Designing a nanobody against a Pseudomonas crAss001_48 related protein

The target is a crAss001_48 related protein from Pseudomonas, possibly a single domain of it: MRSKLADAAAPHPIAGDISHYPPHQQRVLIEYVELGDKLNKLNGFLETDLFKSLSAAEQERMTVQRGAMGDYHGVLADRIAAFGGEA

The starting binder is a nanobody, numbered sequentially like the target: QVQLVESGGGLVQAGGSLRLSCAASGIISSLATMGWYRQAPGKERELVAGIITIVGVTYYADSVKGRFTISRDNAKNTVYLQMNSLKPEDTAVYYCAAYDYRDYSLAYWGQGTQVTVSS

The predicted pose of the binder on its target:
């Protein structure tokens, strides 16, 4: 069976038009969507009582992780915005 | 400084359809993604559908693919969710969300609209 990531990336019936982007741009779009979902889930977890019950060190590591993911997500957004060409 | 106003929820029988709307106003030039999330009682909030605004690319959770369609009217800054072939498991509060271009933690959320699908 193909991986869940590969399955999620391949069949976008409404967004099937991503096939007209070159392969590297398709990968950027897919990664952007997937990272955004993971980041949203992490943001939600950071608000829970379970998170607050973790060690201070783990809380700090996860907060740093959220920041790194957010920065990377923002870079992917910049790359997507440039798909039509650099101004 | 972004306000999101949802509408279109309600009670519908299984197999029916509903169309949700989300109008965005305020300083919207920094938004990169708009979409819909849902939360059923006792469950975590989950992605339903989204659109990457500058390129118009749409994406869906597997559970709704082929039944739900997200679309956008750029002139009205409005995103729609057409929900067809509704199932009781689609019962949830549906939230519109919009995300800042550079900081996905700067999310804007509507107040939510209840969708109830009876068998």
């Amino acid at each position: 069976m193909r991986s869940k990531l590969a399955d999620a990336a391949a069949p976008h019936p409404i967004a099937g038009d991503i096939s007209h982007y070159p392969p590297h741009q398709q990968r950027v779009l897919i990664e952007y969507v997937e990272l955004g979902d993971k980041l949203n889930k992490l943001n939600g977890f950071l608000e829970t009582d379970l998170f607050k019950s973790l060690s201070a060190a783990e809380q700090e590591r996860m907060t740093v992780q959220r920041g790194a993911m957010g920065d990377y997500h923002g870079v992917l957004a910049d790359r997507i915005a440039a798909f039509g060409g650099e101004a | 400084q972004v306000q999101l106003v949802e509408s279109g929820g309600g009670l519908v029988q299984a197999g029916g359809s509903l169309r949700l709307s989300c109008a965005a106003s305020g300083i919207i030039s920094s938004l990169a993604t708009m979409g819909w999330y849902r939360q059923a009682p006792g469950k975590e909030r989950e992605l339903v559908a989204g659109i990457i605004t500058i390129v118009g690319v749409t994406y869906y959770a597997d559970s709704v693919k082929g039944r739900f369609t997200i679309s956008r009217d750029n002139a009205k800054n409005t995103v729609y969710l057409q929900m067809n072939s509704l199932k009781p498991e689609d019962t949830a509060v549906y939230y519109c969300a919009a995300y800042d271009y550079r900081d996905y933690s700067l999310a804007y959320w509507g107040q939510g609209t209840q969708v109830t699908v009876s068998s």

All structures and binding effects here are computed rather than measured.

With binder mutations T33V and R102F, predicted binding is far weaker than in the starting design, our first parent. No reliable pose emerges. Valine lacks the hydroxyl of CDR1's T33, which hydrogen-bonds to target Y32, while R102 in CDR3 has no lasting contact to lose. The missing hydroxyl is a plausible cause, though neither mutation is tested alone.

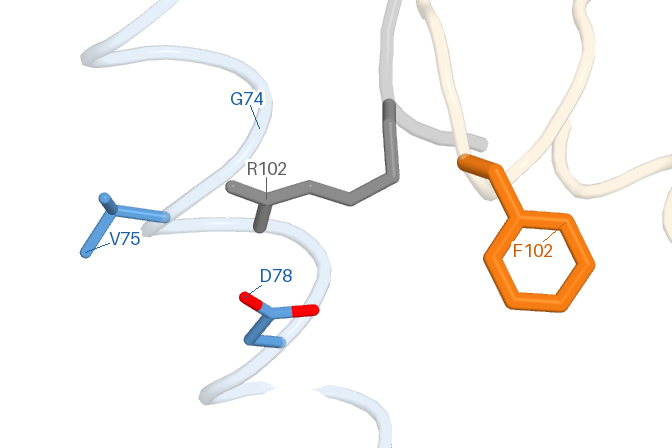
R102F, laid onto the parent's pose near target G74, V75 and D78, with the old side chain gray, the new one orange and target residues blue. Only one of the repeated predictions is pictured each time, with dashes for its possible hydrogen bonds; the text follows the consensus of the predictions, so the two can differ.

I'd call Y59W with Y101R a predicted winner. In CDR2, tryptophan keeps the tyrosine's contact with target V33. In CDR3, residue 101 trades packing on target A77 for a salt bridge to D78, suggesting that positive charge suits this helix. Binder T58 also gains a backbone hydrogen bond to target A15, and framework Y37 bonds to target N40. This candidate becomes the parent.

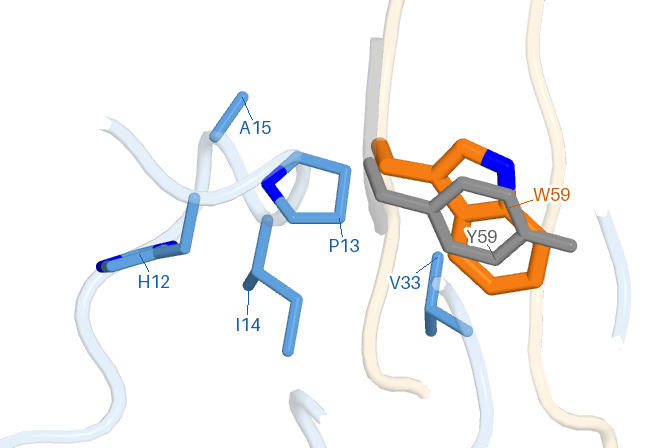
Y59W beside target P13, I14, A15 and V33.

If T58N, Y99H, D103E and Y104L were made, binding would probably be compromised. H99 gains a hydrogen bond to target N40 and E103 stays uninvolved, but N58 loses the backbone bond to target A15. Leucine at 104 leaves the tyrosine's patch, target G36, L39, N40 and H73, for G70 and D71. These losses may outweigh the gain, and the parent stays.

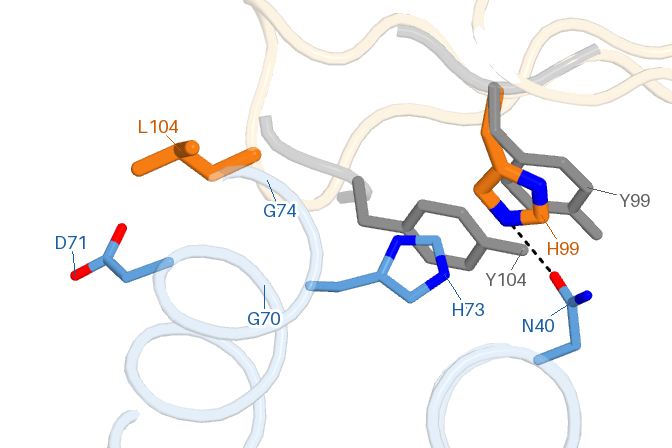
Y104L and Y99H near target N40, G70, D71 and H73, with the parent laid onto the new pose.

The next candidate, T58I with Y104N, appears in the model to leave binding about the same. I58 preserves the backbone bond to target A15, so that bond does not need threonine. N104 also moves to target G70 and D71, but hydrogen-bonds to D71, perhaps making up for the lost aromatic packing. Neither mutation is kept.

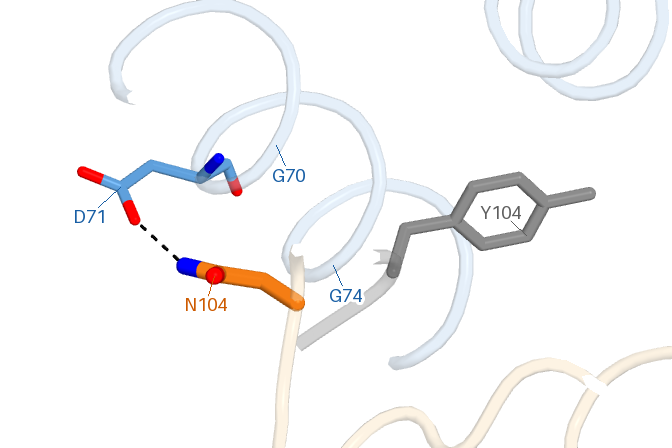
Y104N near target G70, D71 and G74, with the parent laid onto the new pose.

With I52M and Y104V, predicted binding is weaker than in the parent. M52 in CDR2 adds target L29 to its contacts with Y32 and I80. V104, however, cannot reach target G36 and N40 or offer a polar group, and binder Y37 loses its bond to N40. The parent stays.

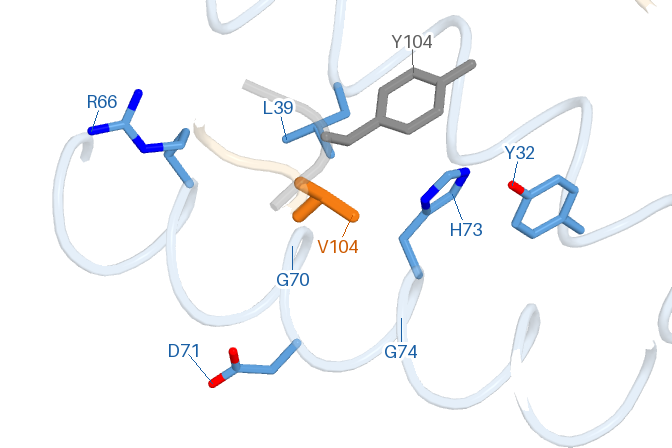
Y104V among target L39, G70, D71 and H73.

I'd expect T53V with Y104R to be a winner for binding. Residue 53 has no stable target contact in either form. R104 leaves the tyrosine's patch to lie against target G74 and form a salt bridge with D78. A second positive charge on this acidic surface is the likelier explanation, and both mutations carry forward.

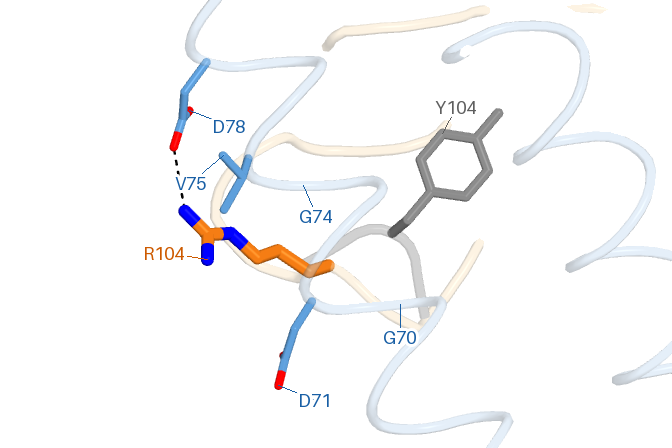
Y104R near target D71, G74 and D78, with the parent laid onto the new pose.

Making T33S and I54A would probably improve binding. Serine keeps the hydrogen bond to target Y32 and now packs against it too, while alanine in CDR2 still meets target A81. Smaller side chains may let these loops sit more comfortably against the helices. This is the new parent.

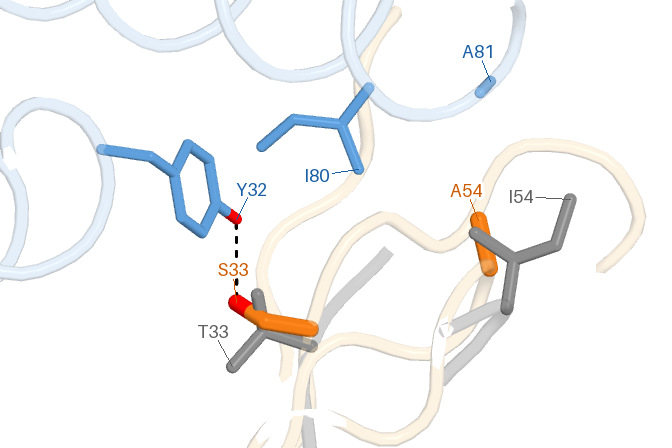
I54A and T33S facing target Y32, I80 and A81.

The combination A54Q, R101K, R104K and L106Y appears in the model to impair binding. Q54 still touches target A81, K101 keeps the D78 salt bridge, and Y106 gains packing on target L39 and G70. But K104 holds no persistent contact, whereas R104 in this parent rests on target G70 and D71. Charge alone may be insufficient there, without arginine's broad guanidinium group. The parent is retained.

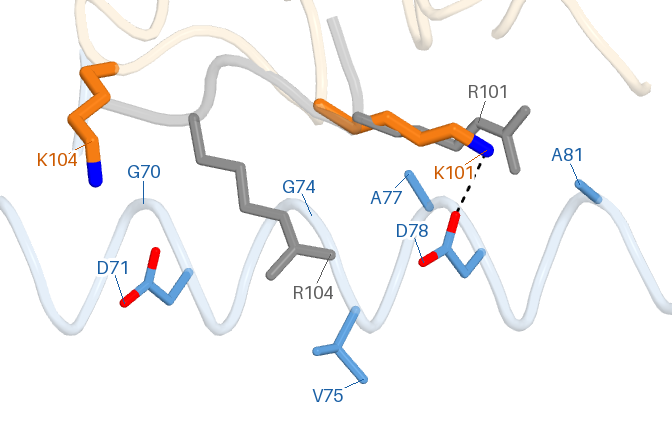
R101K and R104K along target G70, D71, A77 and D78.

With S33L, I52D, V57L and T58M, predicted binding is far weaker, and no dependable pose is found. L33 removes the hydroxyl serving target Y32, and D52 puts a charge where isoleucine packs on target Y32 and I80. The other mutations alter residues that meet the target's loop at I14, A15 and I18. Blame cannot be apportioned, and all are discarded.

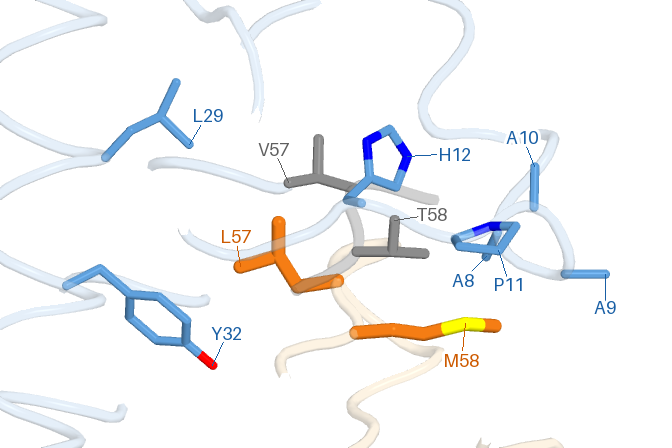
V57L and T58M near target A8 through H12, L29 and Y32.

I'd call S33Y with V55I a heavy predicted loser. Y33 packs on target Y32 but loses the hydrogen bond. I55 adds target L29 to its I80 contact, while binder V57 loses L29. Extra bulk may crowd a closely fitted surface, and the parent stays.

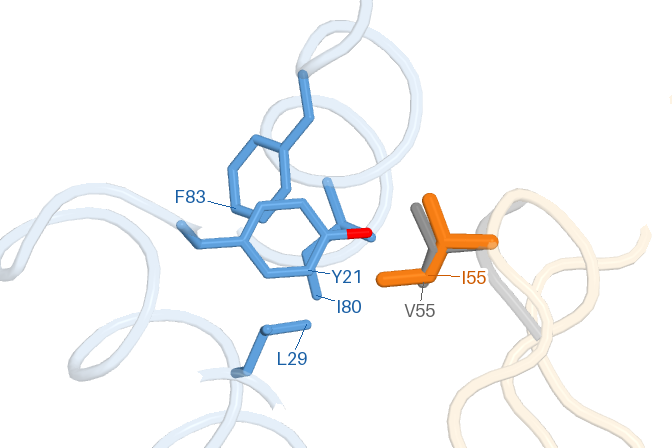
V55I among target Y21, L29, I80 and F83.

If L31P and D103G were made, binding would probably suffer. Neither position holds a steady target contact before or after, yet binder R101 loses its packing on target A77 and D78. The effect may be indirect, through loop shape. The pair is dropped.

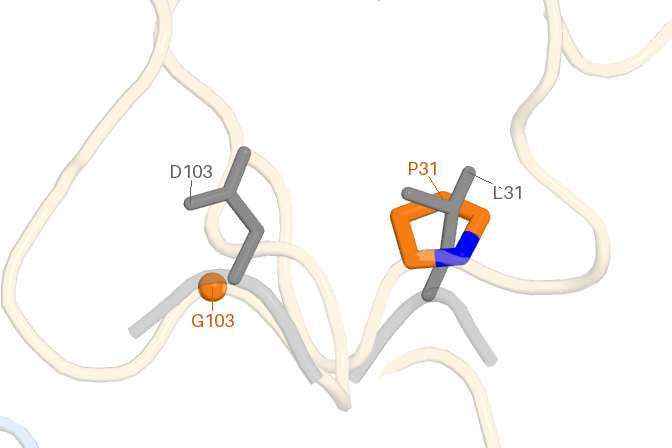
D103G and L31P, with no target residue close enough to draw.

Together, V53I, W59Y, Y99V and L106G appear to leave modeled binding roughly unchanged. Y59 touches target P13 and I14 as well as V33, V99 still meets target H73, and positions 53 and 106 contribute little. Elsewhere, binder V57 and R101 lose some packing, so gains and losses may cancel. The parent stays.

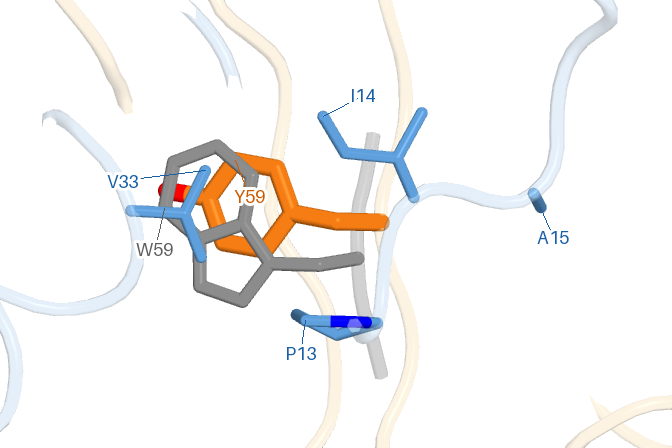
W59Y beside target P13, I14, A15 and V33.

With V57L and W59M, predicted binding is far weaker than in the parent. L57 adds target Y21 to I14, I18 and L29, and M59 adds target P13 to V33. These contacts do not explain the decline, though leucine may fit poorly or the aromatic ring may be missed. Neither is kept.

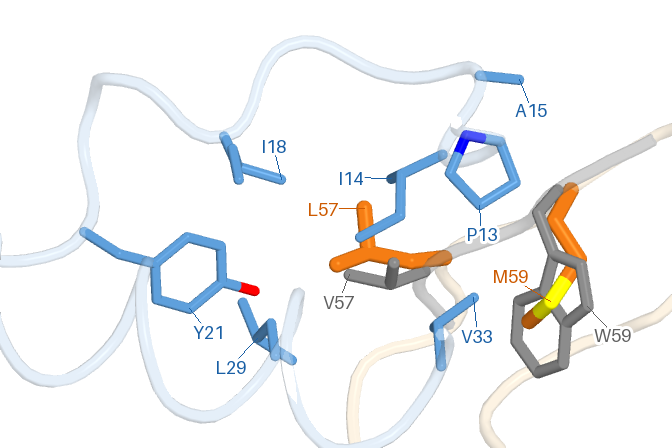
V57L and W59M near target P13, I18, Y21, L29 and V33.

I'd call S30N, M34V, D100S and D103G a winning set in the prediction. The two CDR1 positions remain out of contact, and S100 and G103 only graze the target. Their neighbors gain more: Y99 hydrogen-bonds to target N40, R101 packs on target A81, and the R102 backbone bonds to target D78. Removing two aspartates may ease repulsion from the acidic helix, although D103G also appears in a weaker candidate with L31P. All four enter the parent.

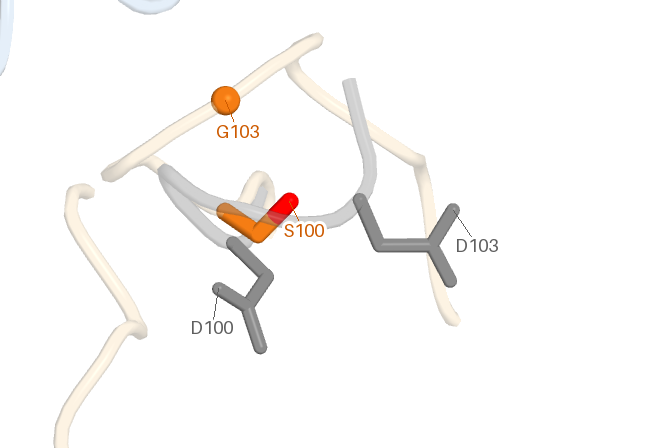
D103G and D100S, with the parent laid onto the new pose and no target residue close enough to draw.

Making A32V and V57Y would probably compromise binding severely. Binder V32 packs more closely on target Y32 and A77, and Y57 exchanges target I14 for G16 and V33. The pose shifts, breaking the binder's contacts from A54 to target A81, V55 to I80 and T58 to A15. The larger residues may wedge CDR2 out of place, and the parent stays.

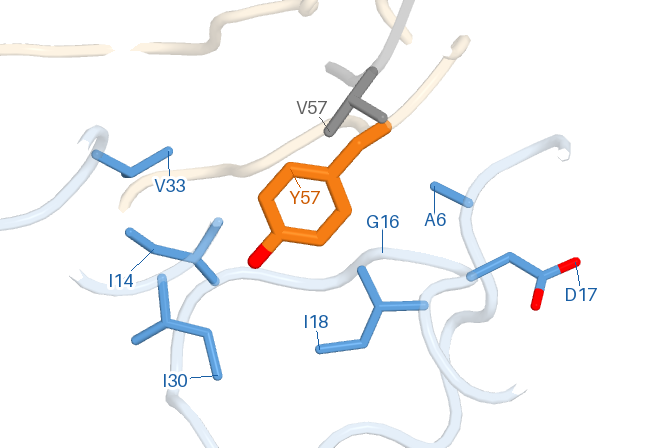
V57Y among target I14, G16, I18 and V33.

The pair I52L and R104H appears in the model to impair binding. Leucine preserves packing on target Y32 and I80. In this parent, R104 forms a salt bridge with target D71 and bonds to the G67 backbone. Mostly neutral histidine replaces these with hydrogen bonds to D71, probably a poorer exchange, and binder Y99 loses its bond to target N40. Both are dropped.

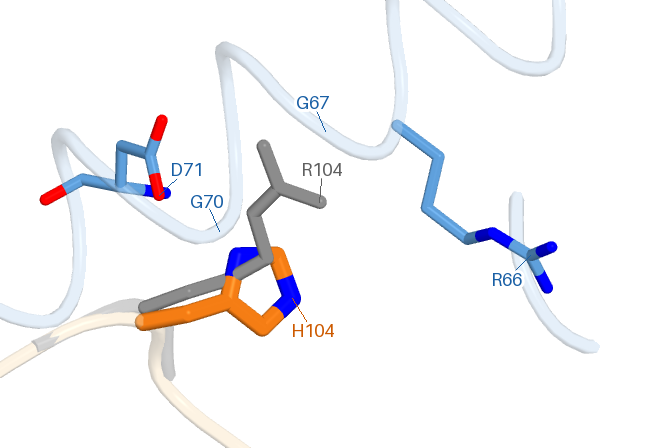
R104H beside target G67, G70 and D71.

With A54T and A107N, predicted binding is about as strong as in the parent. T54 still packs on target A81, and N107 in CDR3 only brushes the target. Binder Y99 gains hydrogen bonds to target N43 and the N40 backbone, without evident benefit. The parent stays.

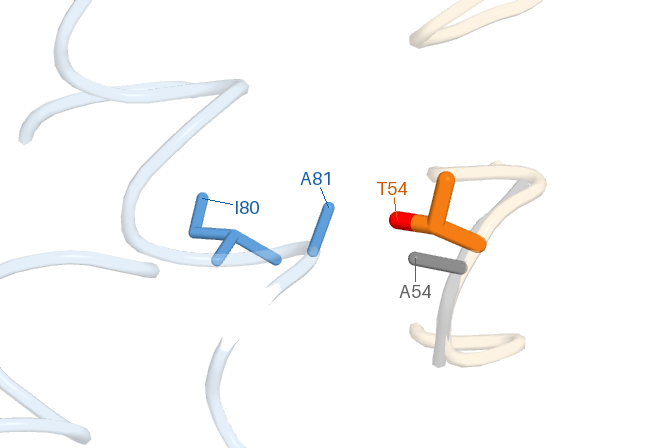
A54T beside target I80 and A81.

The best design carries S30N, T33S, M34V, T53V, I54A, Y59W, D100S, Y101R, D103G and Y104R. It has a confidently modeled interface and is predicted to bind far better than the start: QVQLVESGGGLVQAGGSLRLSCAASGIISNLASVGWYRQAPGKERELVAGIIVAVGVTWYADSVKGRFTISRDNAKNTVYLQMNSLKPEDTAVYYCAAYSRRGRSLAYWGQGTQVTVSS

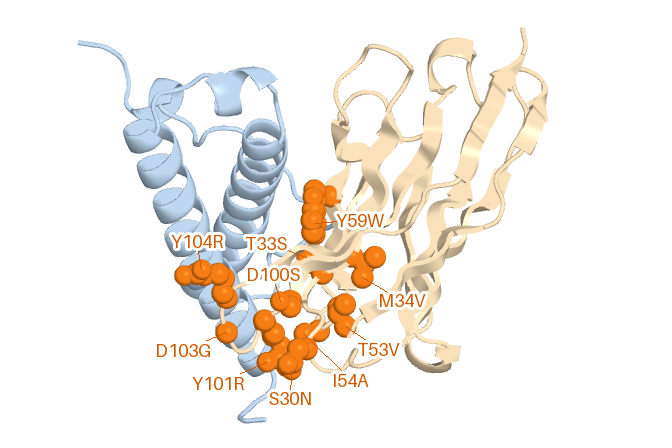
The final complex, with the target pale blue, the binder pale orange and side chains that differ from the start as orange spheres.

Against this target, the predictions favor a positively charged CDR3, with arginine at 101 for target D78 and at 104 for target D71, and few acidic residues nearby. Binder Y99 and S105 add hydrogen bonds to target N40 and H73. They also favor a small hydroxyl side chain at binder 33 for target Y32, and a compact hydrophobic CDR2: I52 and V55 on target I80, a small residue at 54 on A81, and V57 on I14, I18 and L29. An aromatic residue at 59 covers target V33, while the backbone of 58 pairs with target A15.

The mutations to avoid, judging only from combinations, are those that remove the small hydroxyl side chain at 33, enlarge 57, or replace I52 or R104. Extra contacts alone do not reliably improve predicted binding.